# Antibody substitutions against a bacterial IS110 family transposase

Target: MKFYIKQHKYYCSIDLHTRSMYVCILDSKSQVKFHKNIKTSPDALMKAIKPYLDDLVVAHVLPALGSRFL

Starting Fv, with heavy chain (HC) and light chain (LC) each numbered sequentially: VH: EVKLEESGGGLVQPGGSMKLSCATSGFTSVYYSVDWVRQSPEKGLEWVAEIMTFLGFSATYYAESVKGRFTISRDDSKRRVYLQMNTLRAEDTGIYYCTGNQQGIRGFAYWGQGTLVTVSA VL: DVVMTQTPLSLPVSLGNQASISCRSSQSLVDENGNTYLHWYLQKPGQSPKLLIYKVSNRYSGVPDRFSGSGSGTDFTLKISRVEAEDLGVYFCSQTSLDSSTFGSGTKLEIK

Every structure and binding outcome here comes from computational prediction rather than measurement.

## 1. HC Y31I and F57T

HC Tyr31 rests on target Leu53, and HC Phe57 on target Pro42, Leu45 and Phe69. What happens when both rings go?

The mutant ranks far worse than the starting design, which remains the template. No reliable pose emerges; lost hydrophobic packing at either site could be responsible.

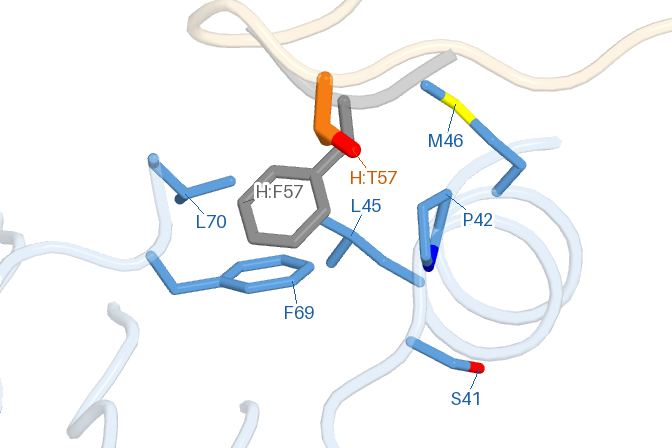
HC F57T near target Pro42, Leu45 and Phe69, with the old side chain gray, the new orange and target residues blue. These views use one predicted model apiece and draw its polar contacts as dashes; the discussion ignores those that don't recur across predictions.

## 2. HC Y31F, T53I and G104R

HC Tyr31 contacts target Leu53, HC Thr53 grazes target Met46, and HC Gly104 makes backbone hydrogen bonds with target Leu53 and Asp54. How does this trio fare?

It is predicted to bind far more weakly and cannot be placed confidently. Arginine may crowd the close backbone pairing, though its effect is not isolated.

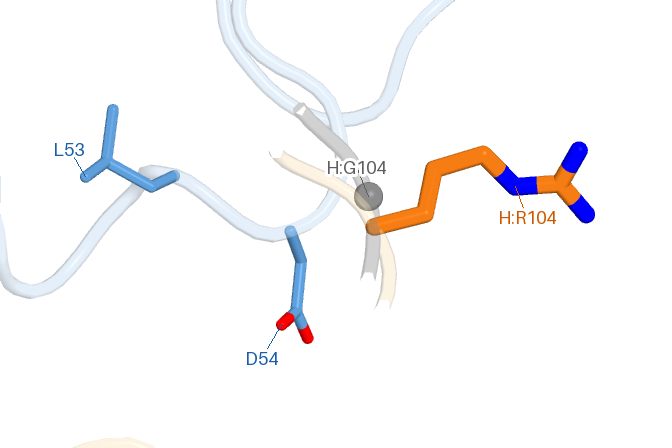
HC G104R beside target Leu53 and Asp54.

## 3. LC N33G

LC Asn33 hydrogen-bonds to the backbone of target Pro51. How much does its side chain matter?

The ranking is essentially unchanged, and the template stays. Glycine only brushes Pro51, and HC Gly104 loses its bond to target Asp54, suggesting that neither bond contributes much here.

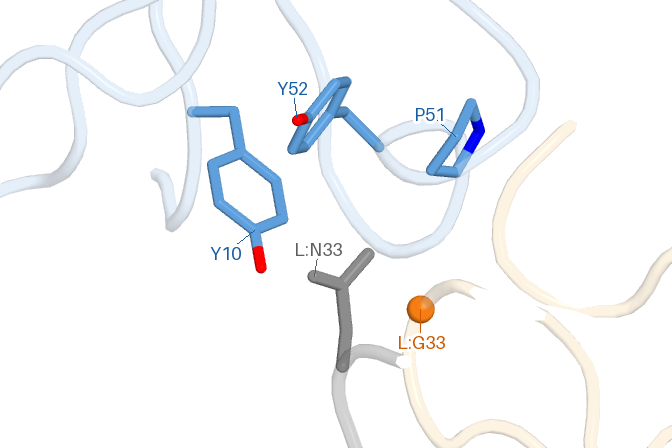
LC N33G near target Tyr10, Pro51 and Tyr52.

## 4. HC T53V and F57W, LC V30L

HC Phe57 lies against target Pro42, Leu45 and Phe69, HC Thr53 skims target Met46, and LC Val30 has no stable contact. What do these substitutions bring?

They bring a predicted gain, and the mutant becomes the template. HC Trp57 keeps the old partners and adds target Met21, Thr40 and Ser41, while the other two positions gain none. The broader indole is the likeliest cause, although untested alone.

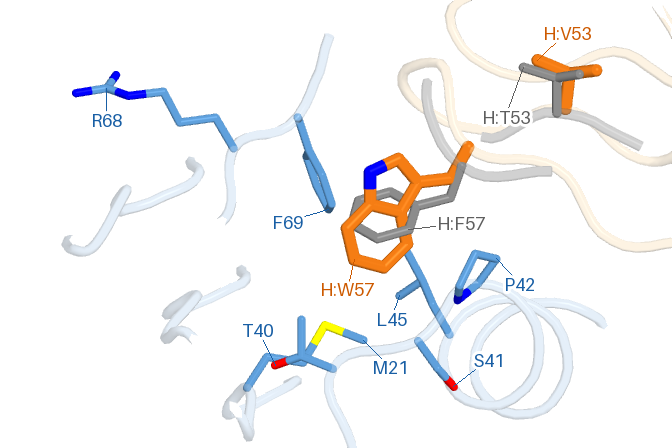
HC F57W and T53V with target Met21, Pro42, Leu45 and Phe69.

## 5. HC M52A and N101S

HC Met52 touches target Met46, Lys50 and Leu53; HC Asn101 has no lasting partner. What follows from shortening both?

This mutant is predicted to bind more tightly and is the new template. HC Ala52 retains only Met46, but HC Tyr31 now reaches Met46 too, and HC Gln103 meets Leu53. Less bulk may let neighboring loops settle closer.

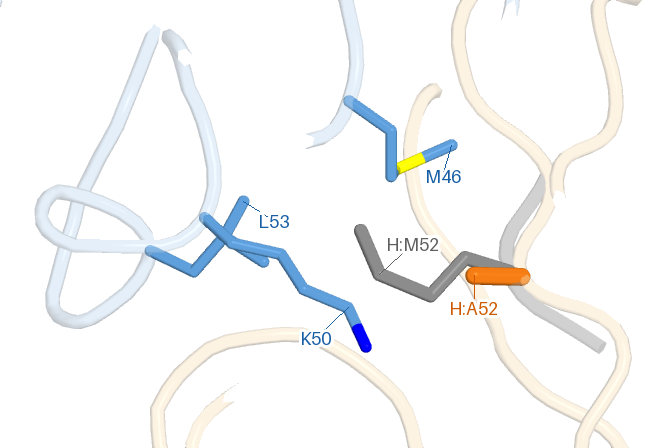
HC M52A facing target Met46, Lys50 and Leu53.

## 6. HC A52M and W57L

HC Ala52 touches target Met46, while HC Trp57 now covers target Leu16, Thr40, Ser41, Pro42 and Leu45. What if one grows and the other shrinks?

The predicted loss is large. Methionine reaches more target residues, but the contacts just gained by HC Tyr31 and Gln103 vanish. Leucine meets target Pro42, Phe69 and Leu70, leaving Leu45. Crowding at one site and underfilling at the other may combine.

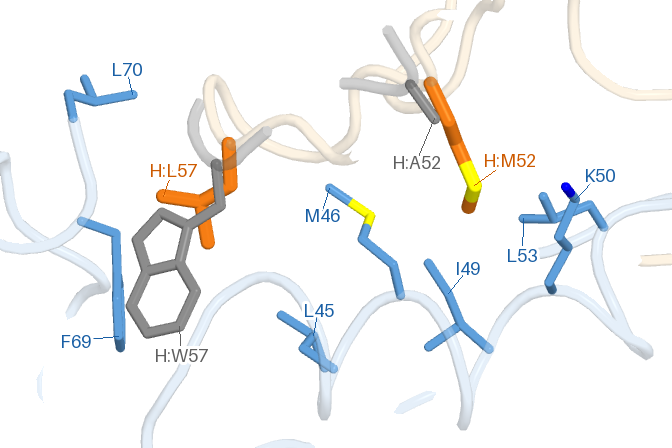
HC W57L and A52M among target Leu45, Met46, Leu53 and Phe69.

## 7. HC A52L

Target Met46 is the sole partner of HC Ala52. How does leucine compare?

It ranks worse. Despite adding target Lys50 and Leu53, it costs HC Tyr31 its Met46 contact and HC Gln103 its packing against target Leu53 and Leu56. This single substitution supports the idea that bulk here obstructs the neighbors.

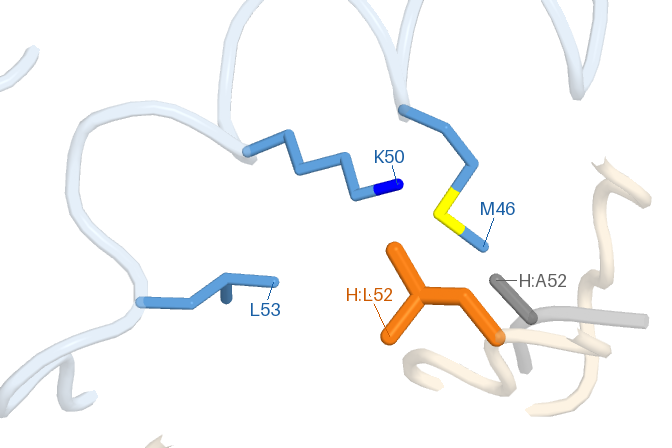
HC A52L facing target Met46, Lys50 and Leu53.

## 8. HC W57L and Q103S, LC L98D

HC Trp57 covers the patch around target Leu45. HC Gln103 contacts target Leu53 and Leu56, bonding to the latter's backbone, and LC Leu98 leans on target Lys50 and Pro51. What does replacing all three do?

The mutant is expected to be a much weaker binder. Leucine touches only target Pro42 and Phe69, serine loses the hydrogen bond, and aspartate keeps just a backbone bond to Lys50. Thinner packing across these sites probably adds up.

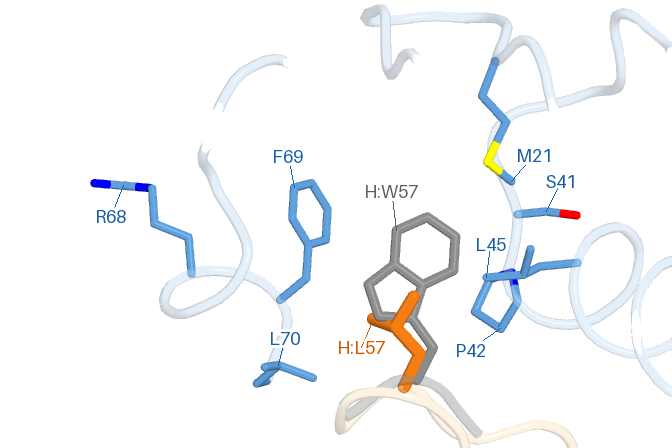
HC W57L near target Pro42, Leu45 and Phe69.

## 9. HC A59E, LC L98Y

HC Ala59 sits on target Met46, and LC Leu98 on target Lys50 and Pro51. How do larger side chains perform?

They underperform heavily in silico. Glutamate lands against target Pro42 and Asp43, tyrosine finds no stable partner, and HC Glu50 loses its salt bridge to target Lys50. Repulsion from Asp43 plausibly contributes.

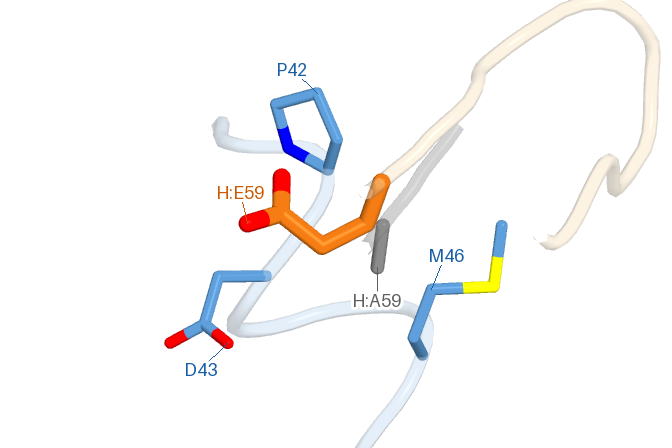
HC A59E beside target Pro42, Asp43 and Met46.

## 10. HC F54V

HC Phe54 nestles among target Leu45, Met46, Ile49, Leu56 and Val58. What does valine do there?

Binding is predicted to be far weaker, with no trustworthy pose. Valine is hydrophobic too, but presumably too short to span this cluster of helix and strand residues.

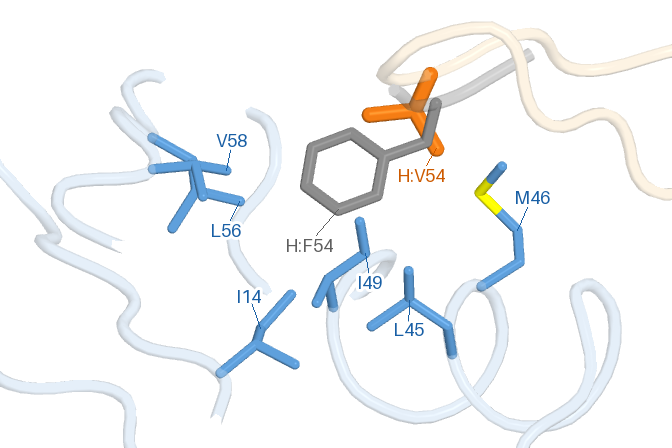
HC F54V amid target Leu45, Met46, Ile49, Leu56 and Val58.

## 11. HC F54R and A59D

HC Phe54 occupies that same cluster, and HC Ala59 adjoins target Met46. What is the effect of charging both positions?

The mutant ranks far worse and lacks a dependable pose. Burying arginine among nonpolar residues is probably costly, and aspartate may repel target Asp43.

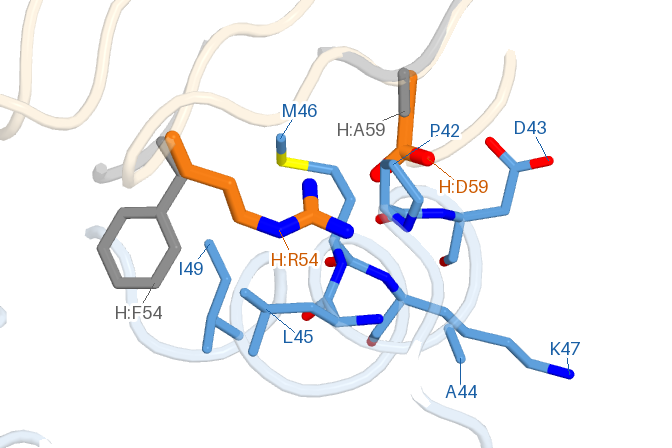
HC F54R and A59D, overlaid on the template's pose, near target Asp43, Leu45, Met46 and Ile49.

## 12. HC Y31K, F54Y and S58D

HC Tyr31 spans target Met46 and Leu53, HC Phe54 fills the nonpolar cluster, and HC Ser58 grazes target Pro42. How does a more polar set rank?

It ranks far worse, with no convincing placement. Tyrosine's hydroxyl might be buried without a partner, but either new charge could also be responsible.

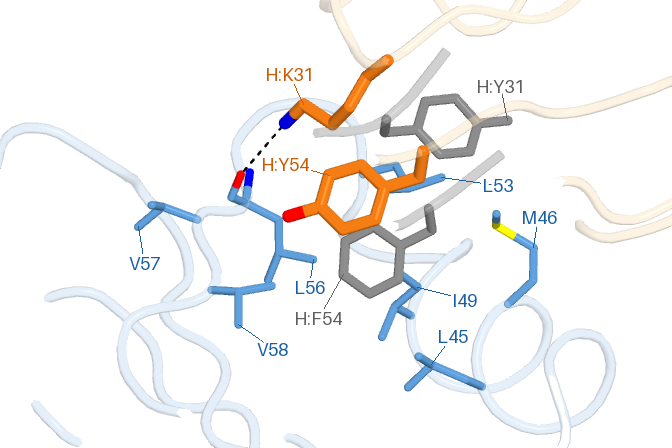
HC F54Y and Y31K with target Met46, Ile49, Leu53 and Leu56.

## 13. LC K55L

LC Lys55 forms a salt bridge with target Asp54 and lies near target Lys9. What comes of removing its charge?

The mutant outperforms the template in silico and replaces it. Leucine has no steady contact itself, but HC Tyr61 now hydrogen-bonds to target Asp43, HC Arg106 meets target Leu53, and LC Asp31 meets target Pro51. Two polar links to target Lys50 disappear. Relief of lysine repulsion, with this rearrangement, may outweigh the lost bonds.

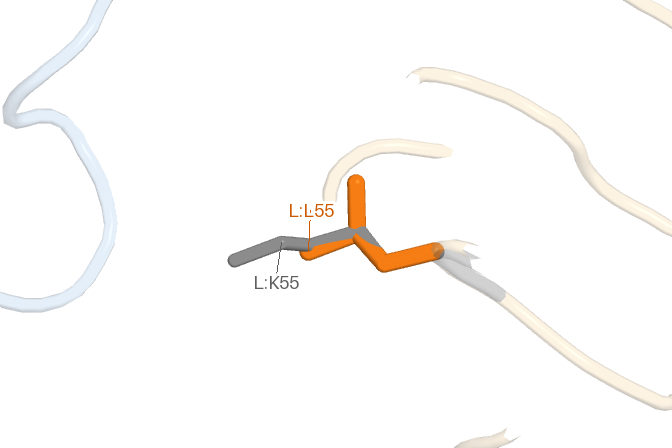
LC K55L, with the old binder overlaid on the new pose and no target residue near enough to draw.

## 14. HC L55E, LC N33H and L98Y

HC Leu55 touches target Val58. LC Asn33 now hydrogen-bonds to target Tyr10, Lys33 and Pro51, while LC Leu98 lies along target Met46, Lys47 and Lys50. Where does this combination land?

It is expected to be a weaker binder. Glutamate still touches Val58, histidine merely rests on Pro51, and tyrosine disengages. The lost bonds and packing seem to outweigh a new salt bridge between LC Asp99 and target Lys47.

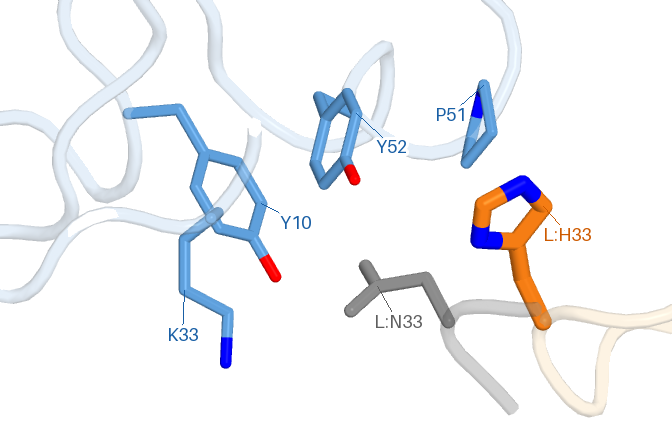
LC N33H near target Tyr10, Lys33, Pro51 and Tyr52.

## 15. HC G56Y, LC D31E and L98D

HC Gly56 skims target Leu70, LC Asp31 contacts target Pro51, and LC Leu98 covers target Met46, Lys47 and Lys50. What results from changing them together?

A large predicted loss results. Tyrosine reaches target Ser67, but HC Trp57 leaves target Met21 and Phe69. Glutamate loses Pro51, and aspartate makes only a backbone bond to Lys50. Disturbed packing in either chain could explain it.

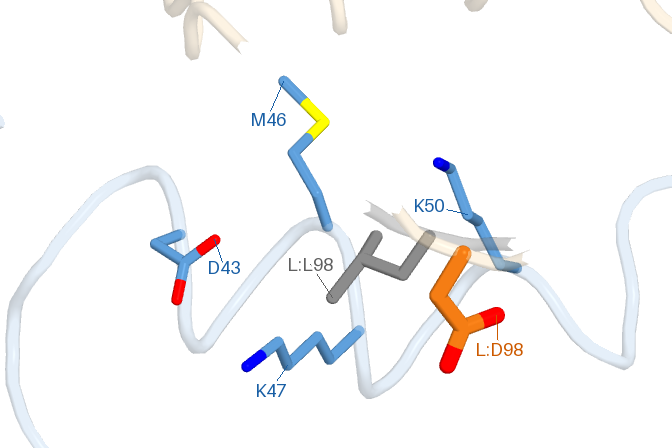
LC L98D beside target Met46, Lys47 and Lys50.

## 16. LC L98M

How does methionine compare with LC Leu98 against target Met46, Lys47 and Lys50?

The two rank about equally, so the template stands. Methionine loses Met46 but keeps both lysines, whose hydrocarbon stems apparently accept either nonpolar partner.

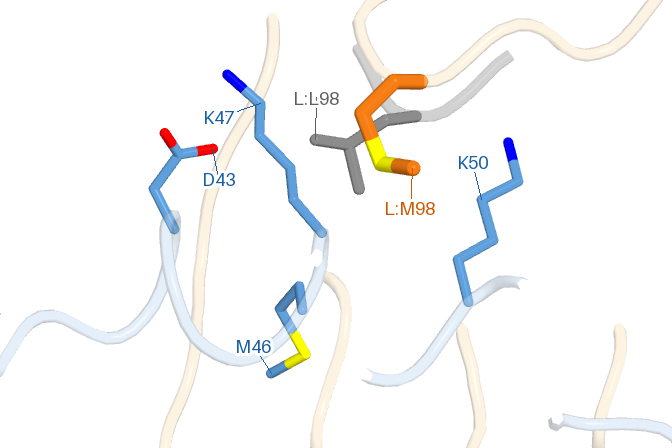
LC L98M beside target Met46, Lys47 and Lys50.

## What the target wants

The best design carries HC M52A, T53V, F57W and N101S with LC V30L and K55L, and is predicted to bind far more tightly than the start: VH: EVKLEESGGGLVQPGGSMKLSCATSGFTSVYYSVDWVRQSPEKGLEWVAEIAVFLGWSATYYAESVKGRFTISRDDSKRRVYLQMNTLRAEDTGIYYCTGSQQGIRGFAYWGQGTLVTVSA VL: DVVMTQTPLSLPVSLGNQASISCRSSQSLLDENGNTYLHWYLQKPGQSPKLLIYLVSNRYSGVPDRFSGSGSGTDFTLKISRVEAEDLGVYFCSQTSLDSSTFGSGTKLEIK

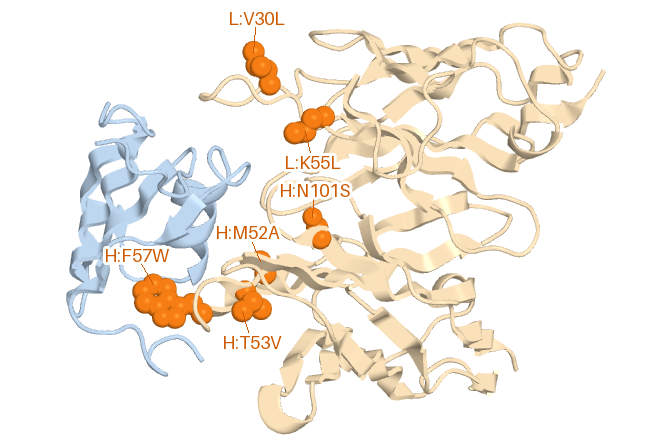
The final complex, with the target pale blue, the binder pale orange and side chains differing from the start as orange spheres.

The predictions favor a hydrophobic CDR-H2: HC Phe54 in the cluster around target Ile49, probably HC Trp57 across target Leu16, Met21, Leu45 and Phe69, and a small HC Ala52 that leaves its neighbors room. Around this core, the favored design keeps HC Tyr31 on target Met46 and Leu53, with HC Gln103, Gly104 and Arg106 bonding to the target's backbone. Leucine or methionine suits LC position 98, and leucine ranks above lysine at LC position 55.

The predictions disfavor shrinking HC Phe54 or enlarging HC Ala52. On the weaker evidence of combined substitutions, they also discourage polar groups at HC position 54, smaller residues at HC position 57, acids at HC position 59, and aspartate or tyrosine at LC position 98.